A phenylalanine sits on the helical face of a bacterial HPt domain-containing protein, surrounded by alanines, leucines and charged side chains. This face is the target for a nanobody. All the complexes described here are computed, and the effect of each change is inferred from those models rather than measured.

Target: MASLSSEPRITAPALDRPIDLVHLSRVAFGDRALEREVLGLFMRQSAIQLDRLKGARTAQTFGVAAHTLKGSALGIGAQHVAIIAAEAEALAGQHDTAEAFEVLARLEARVAESHLYISQLLAGGH

Starting nanobody: QVQLVESGGGLVQPGRSLRLSCAASGYIFSNTMMAWYRQAPGKQRELVASIINPDRIYYADSVKGRFTISRDNGKNTVYLQMNSLKPEDTAVYYCNVGATIYWGQGTQVTVSS

Backbone model:
Amino acid sequence: MASLSSEPRITAPALDRPIDLVHLSRVAFGDRALEREVLGLFMRQSAIQLDRLKGARTAQTFGVAAHTLKGSALGIGAQHVAIIAAEAEALAGQHDTAEAFEVLARLEARVAESHLYISQLLAGGH
Amino acid sequence: QVQLVESGGGLVQPGRSLRLSCAASGYIFSNTMMAWYRQAPGKQRELVASIINPDRIYYADSVKGRFTISRDNGKNTVYLQMNSLKPEDTAVYYCNVGATIYWGQGTQVTVSS
Repeated sequence: MASLSSEPRITAPALDRPIDLVHLSRVAFGDRALEREVLGLFMRQSAIQLDRLKGARTAQTFGVAAHTLKGSALGIGAQHVAIIAAEAEALAGQHDTAEAFEVLARLEARVAESHLYISQLLAGGH
Repeated sequence: QVQLVESGGGLVQPGRSLRLSCAASGYIFSNTMMAWYRQAPGKQRELVASIINPDRIYYADSVKGRFTISRDNGKNTVYLQMNSLKPEDTAVYYCNVGATIYWGQGTQVTVSS
């Protein structure tokens, strides 16, 4: 990747799942009921924190929401979300800039991807 | 999959106006972010305007006061009203609507006398 641009980047190969299921199984101790509960919690928490990021009017509010989303994503193995949330956290003092709007758009994309994936897992009896 | 269709480009004289639109379909958050980018020949793609809600809007310095981004409630459609067009606004314009990392074909805007 030699070009520097404000465009979103494509980083997800075909085998790169939105949720690392091995990690999920490990943190849930192989308990499928617990896996389902933490997946549901992540869907709710990620939606809340994304809305807080979109509505943030201060560096502190933006940074706390980004940090919380990062931690939640790391906890269940949502690696794509965690990476972009960390970028957002680093931009907390710049929430009105092109960079912040672009990072939020990429973050929204990864959260939506994870929600779709999780919904399919939960619908399929995982 | 999110699908994006840009429209409204064309050839216009300096000082004139164009209105771009972009419709999206597929999985989208109810409060999705919407944006317009542009890419001129030999230049990198740049963010022109982005809207989260009516009080969270970004405009590039080069277009402030001339361009207006807006969205249609419930239709997942974003618009870019481009007034007082200048030759330096000549570019392919791309939209980004919803949670997508894909780009459409764009719509050409050419401002020339």

Both chains are numbered sequentially, without an antibody numbering scheme. Each mutant is built on and compared with the parent, the best design so far, which stays in place until a mutant outranks it.

The first mutant combines T32→I, S50→D and N96→S. In the parent, T32 in CDR1 hydrogen-bonds to target E108, S50 in CDR2 lies against target F101, and N96 in CDR3 has no steady contact. The mutant ranks far worse, and its complex cannot be modelled reliably. Isoleucine lacks the hydroxyl for that hydrogen bond, and aspartate brings charge near an aromatic ring, but no single change can be blamed.

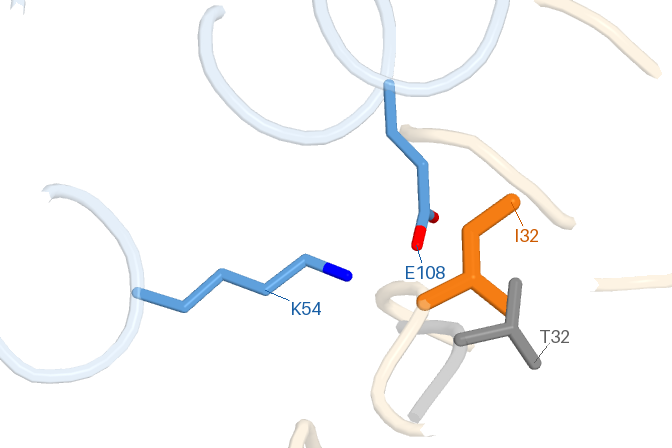
T32→I overlaid on the parent's pose near target K54 and E108, with the old side chain gray, the new one orange and target residues blue. Throughout, dashed lines are the polar contacts of just the one model drawn; a bond that most other predictions lack is treated as absent in the text.

G98→K adds a long, charged side chain in CDR3, where glycine only grazes target E108. Binding is predicted to be much weaker. No dependable pose emerges, so the contacts offer no explanation, though a nearby glutamate is evidently not enough to make lysine welcome.

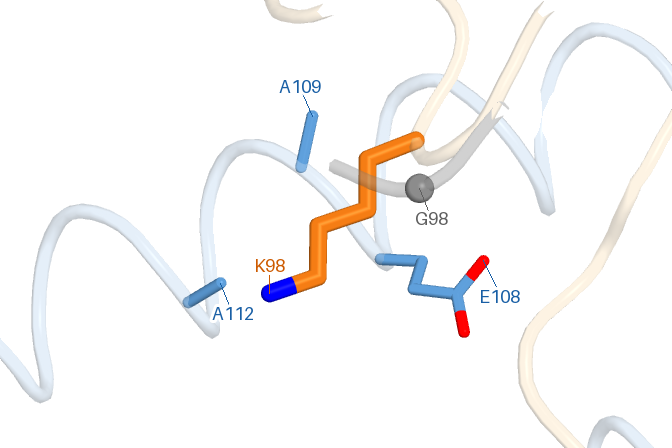
G98→K beside target E108, A109 and A112.

Y27→I replaces a CDR1 tyrosine that brushes target A112 and H115. The change is predicted to be neutral. Isoleucine makes no lasting contact, and framework Y37 leaves target E102, which suggests that neither contact contributes much in this parent.

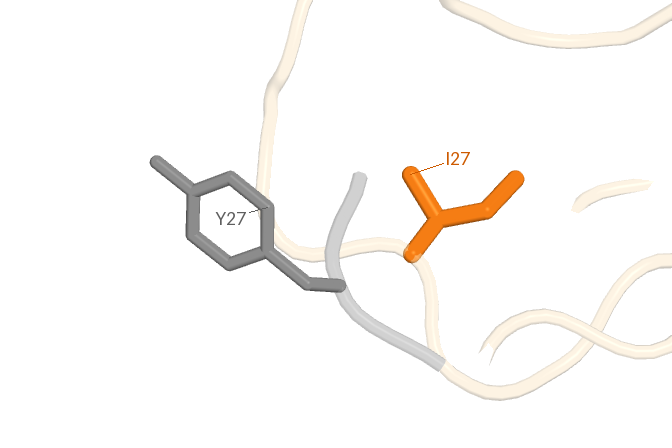
Y27→I with the parent overlaid on the mutant's pose and no target residue close enough to be drawn.

S50→N enlarges the CDR2 serine resting on target F101. This mutant ranks far worse. Asparagine still meets the ring, but binder M33 loses its packing against target A105 and E108, and binder L47 leaves target E102. The amide may fit poorly here and unsettle its neighbours.

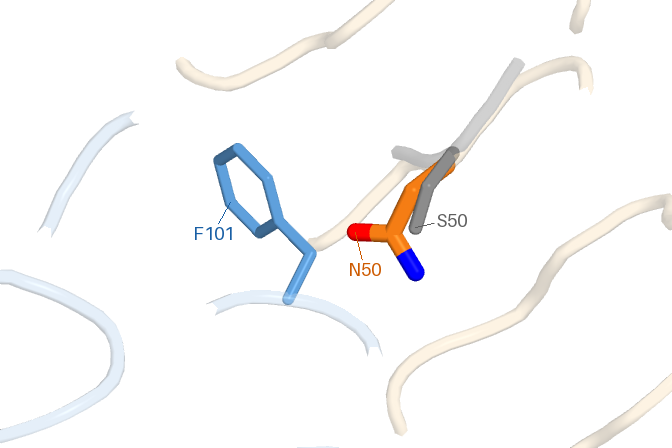
S50→N next to target F101.

F29→V, N31→D and G98→A come together. In CDR1, F29 covers target L50, E108, V111, A112 and H115, and N31 hydrogen-bonds to target D51 and K54; G98 skims target E108. The ranking is essentially unchanged. Valine loses the patch, aspartate keeps only a backbone bond to target K54, and alanine makes light contacts. New packing by binder R56 on target K54, and by binder A99 on target A105 and R106, may offset the losses.

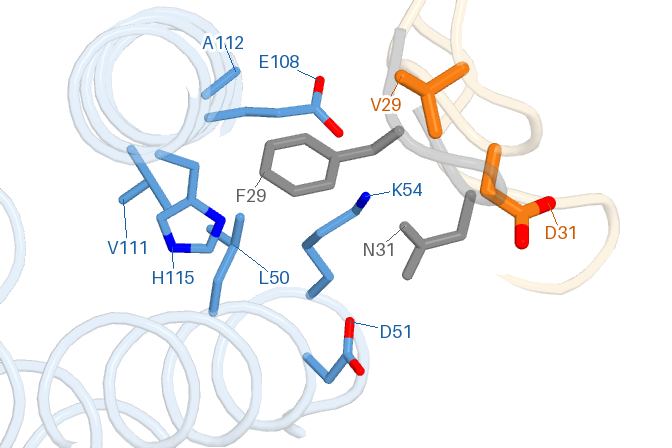
N31→D and F29→V among target L50, D51, K54, E108, V111, A112 and H115.

R56→H alters the CDR2 arginine that hydrogen-bonds to the backbone of target K54, A56 and H95. The change is predicted to be strongly deleterious. The mutant has no trustworthy pose; histidine probably lacks the reach and the array of donors that let arginine bridge separate stretches of backbone.

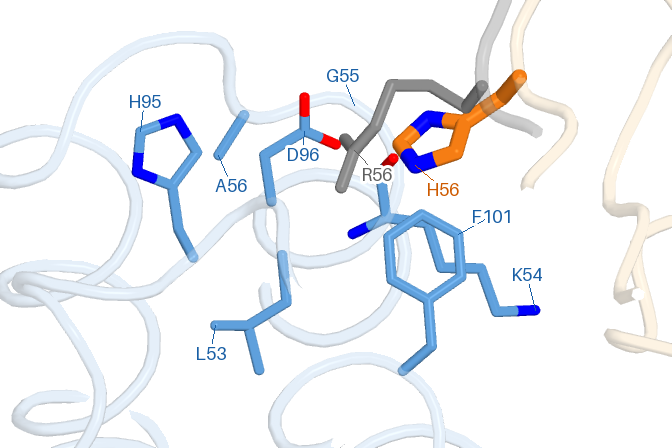
R56→H near target K54, A56, H95, D96 and F101.

A99→S adds a hydroxyl to a CDR3 alanine lying against target E108 and A109. The mutant ranks better and becomes the parent. Serine hydrogen-bonds to target E108 through both side chain and backbone. Giving the glutamate a polar partner apparently outweighs the packing that binder M33 loses with target K54 and E108.

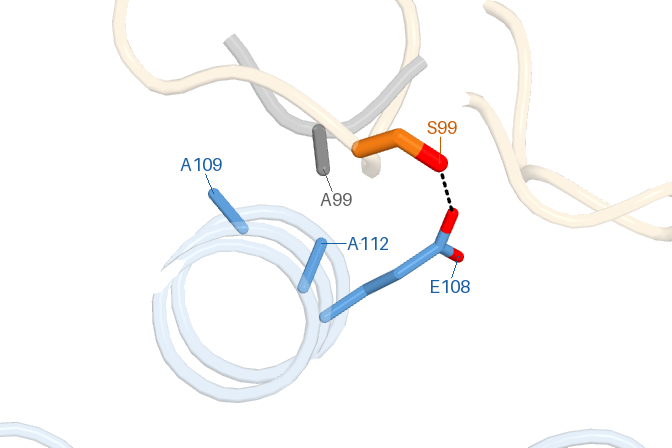
A99→S beside target E108, A109 and A112.

T32→S removes a methyl group from the CDR1 threonine bonded to target E108. Predicted binding stays about the same. Serine keeps the hydrogen bond, and binder I28 gains contact with target A112 and L116. In this pose the hydroxyl seems sufficient.

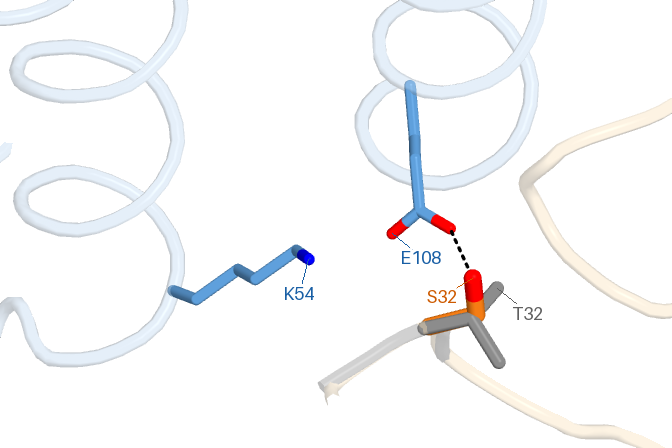
T32→S with target K54 and E108.

T100→D puts an acid in CDR3, where threonine just reaches target A109. The mutant is predicted to bind more tightly and takes over as parent, carrying S99 with it. Aspartate makes only slight contact with target R106, so charge attraction is at most a partial explanation. The pose shifts: binder Y37 hydrogen-bonds to target E102, binder N53 bonds to the backbone of target K54, and binder M33 regains packing with target E108, while binder N31 loses bonds to target D51 and K54. The benefit may lie in this new seating.

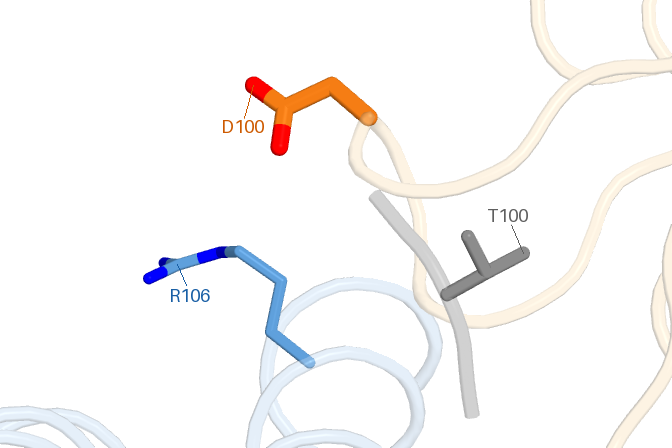
T100→D near target R106, with the parent overlaid on the mutant's pose.

Y58→N replaces the CDR2 tyrosine spread over target T97, A98 and F101. The result ranks worse. Asparagine holds no steady contact, the nanobody moves, and its framework residues Y37 and L47 lose their hold on target E102. A broad ring probably covers this largely nonpolar patch as a short amide cannot.

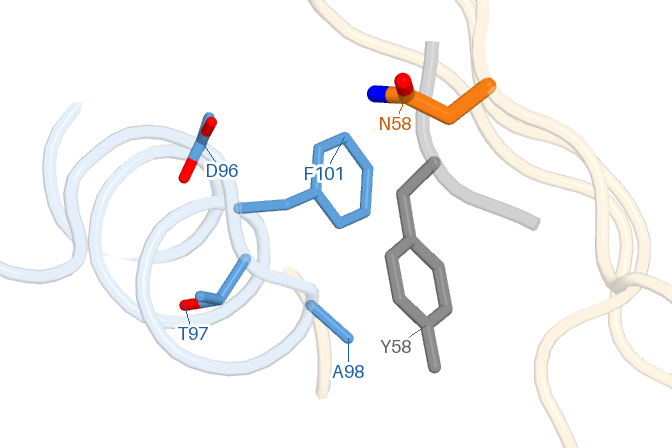
Y58→N with target D96, T97, A98 and F101.

T32→S is tried again on the present parent, where threonine still bonds to target E108. This time it is predicted to be deleterious. Serine retains the bond, but the pose moves and the recently gained contacts of binder M33, Y37 and N53 disappear. The methyl group may help support the new seating, so a change tolerated in one parent need not be tolerated in another.

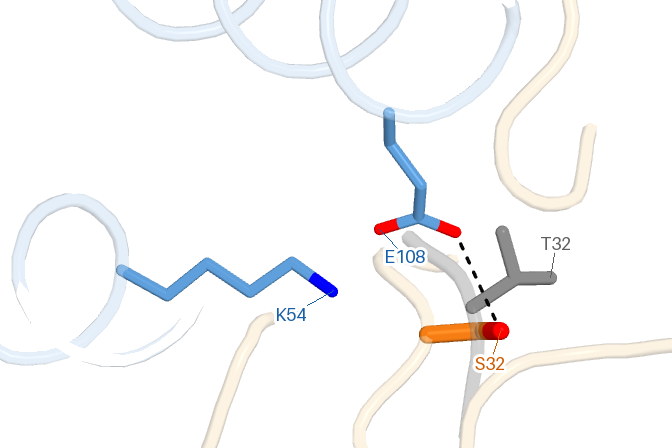
T32→S in the parent carrying D100, beside target K54 and E108.

R56→G removes the side chain that now bonds to the backbone of target L53, K54 and H95. Predicted binding weakens greatly. Glycine makes no stable contact and the nanobody shifts. Together with the histidine mutant, this points to the arginine as an anchor.

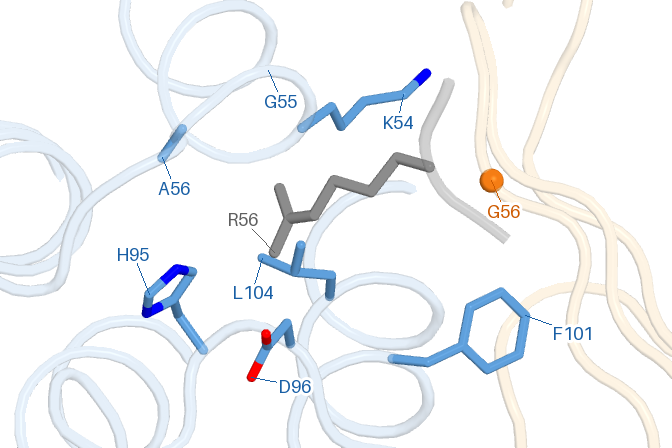
R56→G near target K54, A56, H95, D96 and F101.

T32→N offers an amide in place of the hydroxyl bonded to target E108. The mutant ranks below the parent. Asparagine touches the glutamate without hydrogen-bonding, and in the altered pose binder S99 leaves target E102 and R106, its partners in the parent. Polarity alone seems insufficient without the right geometry.

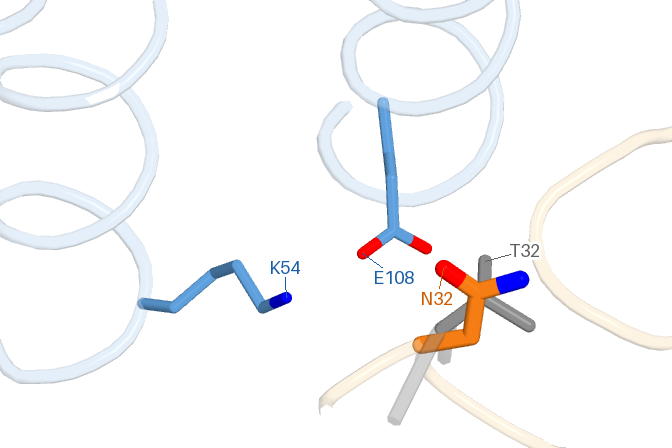
T32→N facing target K54 and E108.

G98→M extends the CDR3 glycine, now in light contact with target A105, R106 and A109. The mutant is predicted to bind more weakly. Methionine lies against target A109 and A112, but the pose changes and the hydrogen bonds of binder T32 and N53 break. Although binder N31 recovers its bonds, the exchange appears unfavourable.

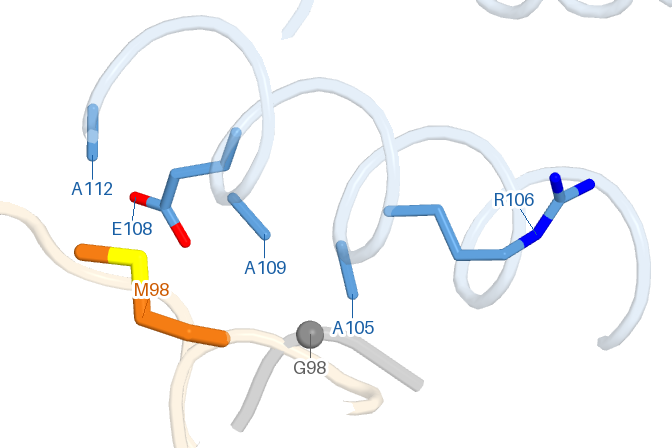
G98→M among target A105, R106, E108, A109 and A112.

Y102→H shortens the CDR3 tyrosine that hydrogen-bonds to target E113. It ranks worse. Histidine finds no steady partner, and binder N53 and S99 lose contacts as the pose shifts. Tyrosine's length is probably needed to deliver a donor to the glutamate.

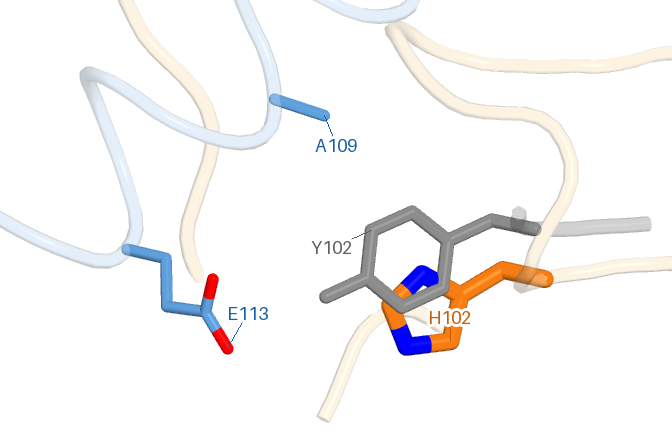
Y102→H with target A109 and E113.

G98→M, S99→A and I101→G remodel CDR3 together. G98 skims target A105, R106 and A109, S99 rests against target E102 and R106, and I101 lies on target R110. The combination is predicted to be deleterious. Methionine meets target A109, alanine meets target A105 and R106, and glycine has no steady partner. Binder R56 and D100 gain salt bridges to target D96 and R110, respectively, but binder F29 leaves target L50, E108 and V111. The cost cannot be apportioned, although methionine is also unfavourable alone.

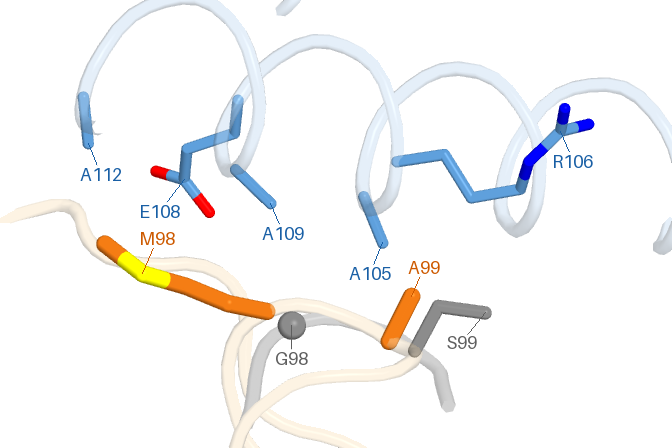
S99→A and G98→M near target A105, R106, E108, A109 and A112, with the parent overlaid on the mutant's pose.

G98→L places a branched side chain at the same glycine beside target A105, R106 and A109. The predicted effect is neutral. Leucine contacts target E108 and A109, and gains by binder N31, R56 and S99 may balance packing lost by binder F29 in the shifted pose. Size alone therefore cannot explain the lysine and methionine results; shape may matter too.

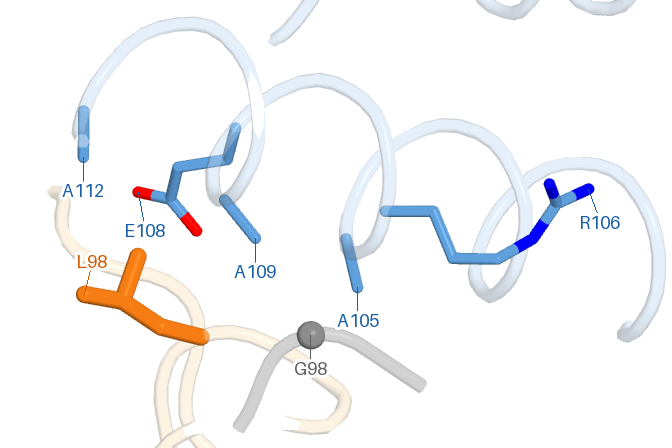
G98→L among target A105, R106, E108, A109 and A112.

I28→V, M33→S and R56→Y span CDR1 and CDR2. I28 grazes target A112; M33 lies against target F101, L104, A105 and E108, bonding to the last through its backbone; and R56 bonds to the backbone of target L53, K54 and H95. Weaker binding is predicted. Valine loses contact, and serine trades packing for another bond to target E108. Tyrosine nestles among target K54, H95, F101 and L104 but keeps only the backbone bond to H95. The pose shifts and binder T32 loses its bond. Removing the arginine is a plausible cause, though it is not isolated here.

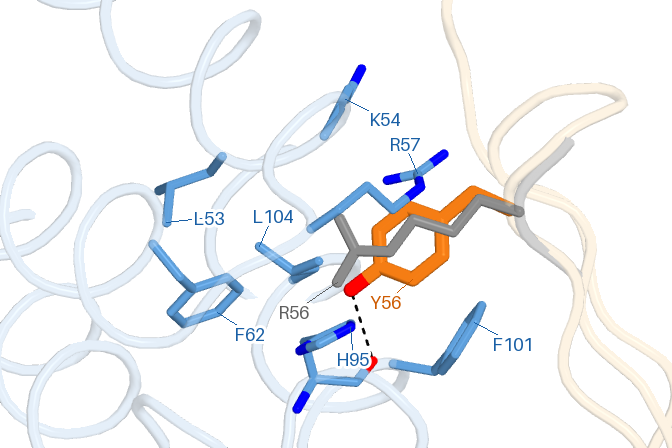
R56→Y among target L53, K54, H95, F101 and L104.

M33→V, S50→R and I101→L touch all three CDRs. M33 contacts target F101, L104, A105 and E108, S50 rests on target F101, and I101 on target R110. The mutant ranks better and replaces the parent. Valine keeps contact with target A105 and the backbone bond to E108, arginine stretches across target F101 and A105, and leucine only brushes target A109 and R110. In the adjusted pose binder R56 gains a salt bridge to target D96, while binder Y37 and L47 lose contacts. The smaller valine may make room for arginine's long chain, but the credit belongs to the set.

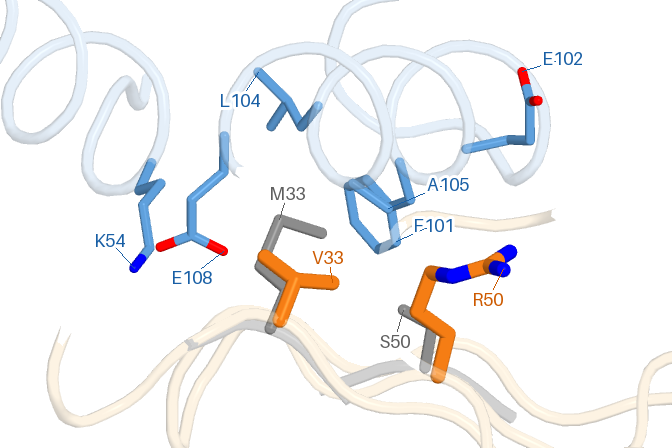
M33→V and S50→R with target K54, F101, E102, L104, A105 and E108.

This mutant is the best design overall. It carries M33→V, S50→R, A99→S, T100→D and I101→L, has a confidently modelled interface, and ranks far better than the starting nanobody.

Final nanobody: QVQLVESGGGLVQPGRSLRLSCAASGYIFSNTVMAWYRQAPGKQRELVARIINPDRIYYADSVKGRFTISRDNGKNTVYLQMNSLKPEDTAVYYCNVGSDLYWGQGTQVTVSS

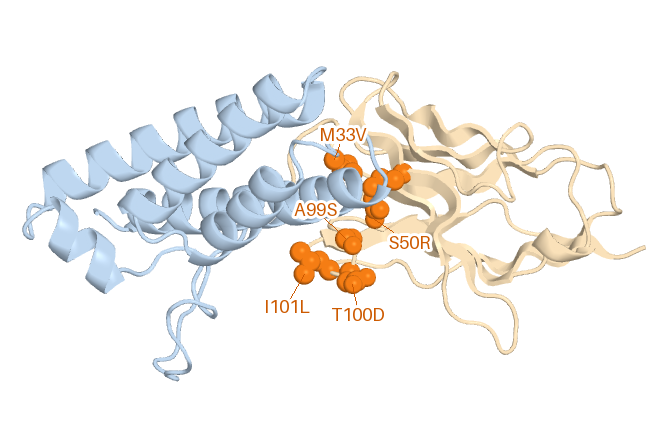
The final complex, with the target pale blue, the nanobody pale orange and side chains that differ from the start as orange spheres.

Against this target, the predictions favor arginine at binder position 56, bonding to the backbone around target K54 and H95 and pairing with target D96. They favor broad coverage of target F101, supplied by binder Y58, I52 and R50, the last tested only alongside V33 and L101. The target's glutamates suit well-placed hydroxyls: binder T32 for E108, Y102 for E113, and S99 first for E108 and finally for E102. Aspartate is favored at binder position 100, perhaps through its effect on the pose. Binder F29 covers the patch around target V111, though some mutants lose that contact at no net predicted cost.

The predictions disfavor replacing binder R56 or T32, shortening Y58 or Y102, and placing asparagine at position 50 or lysine or methionine at position 98. A new local contact is worth having only if the rest of the modelled interface does not pay more for it.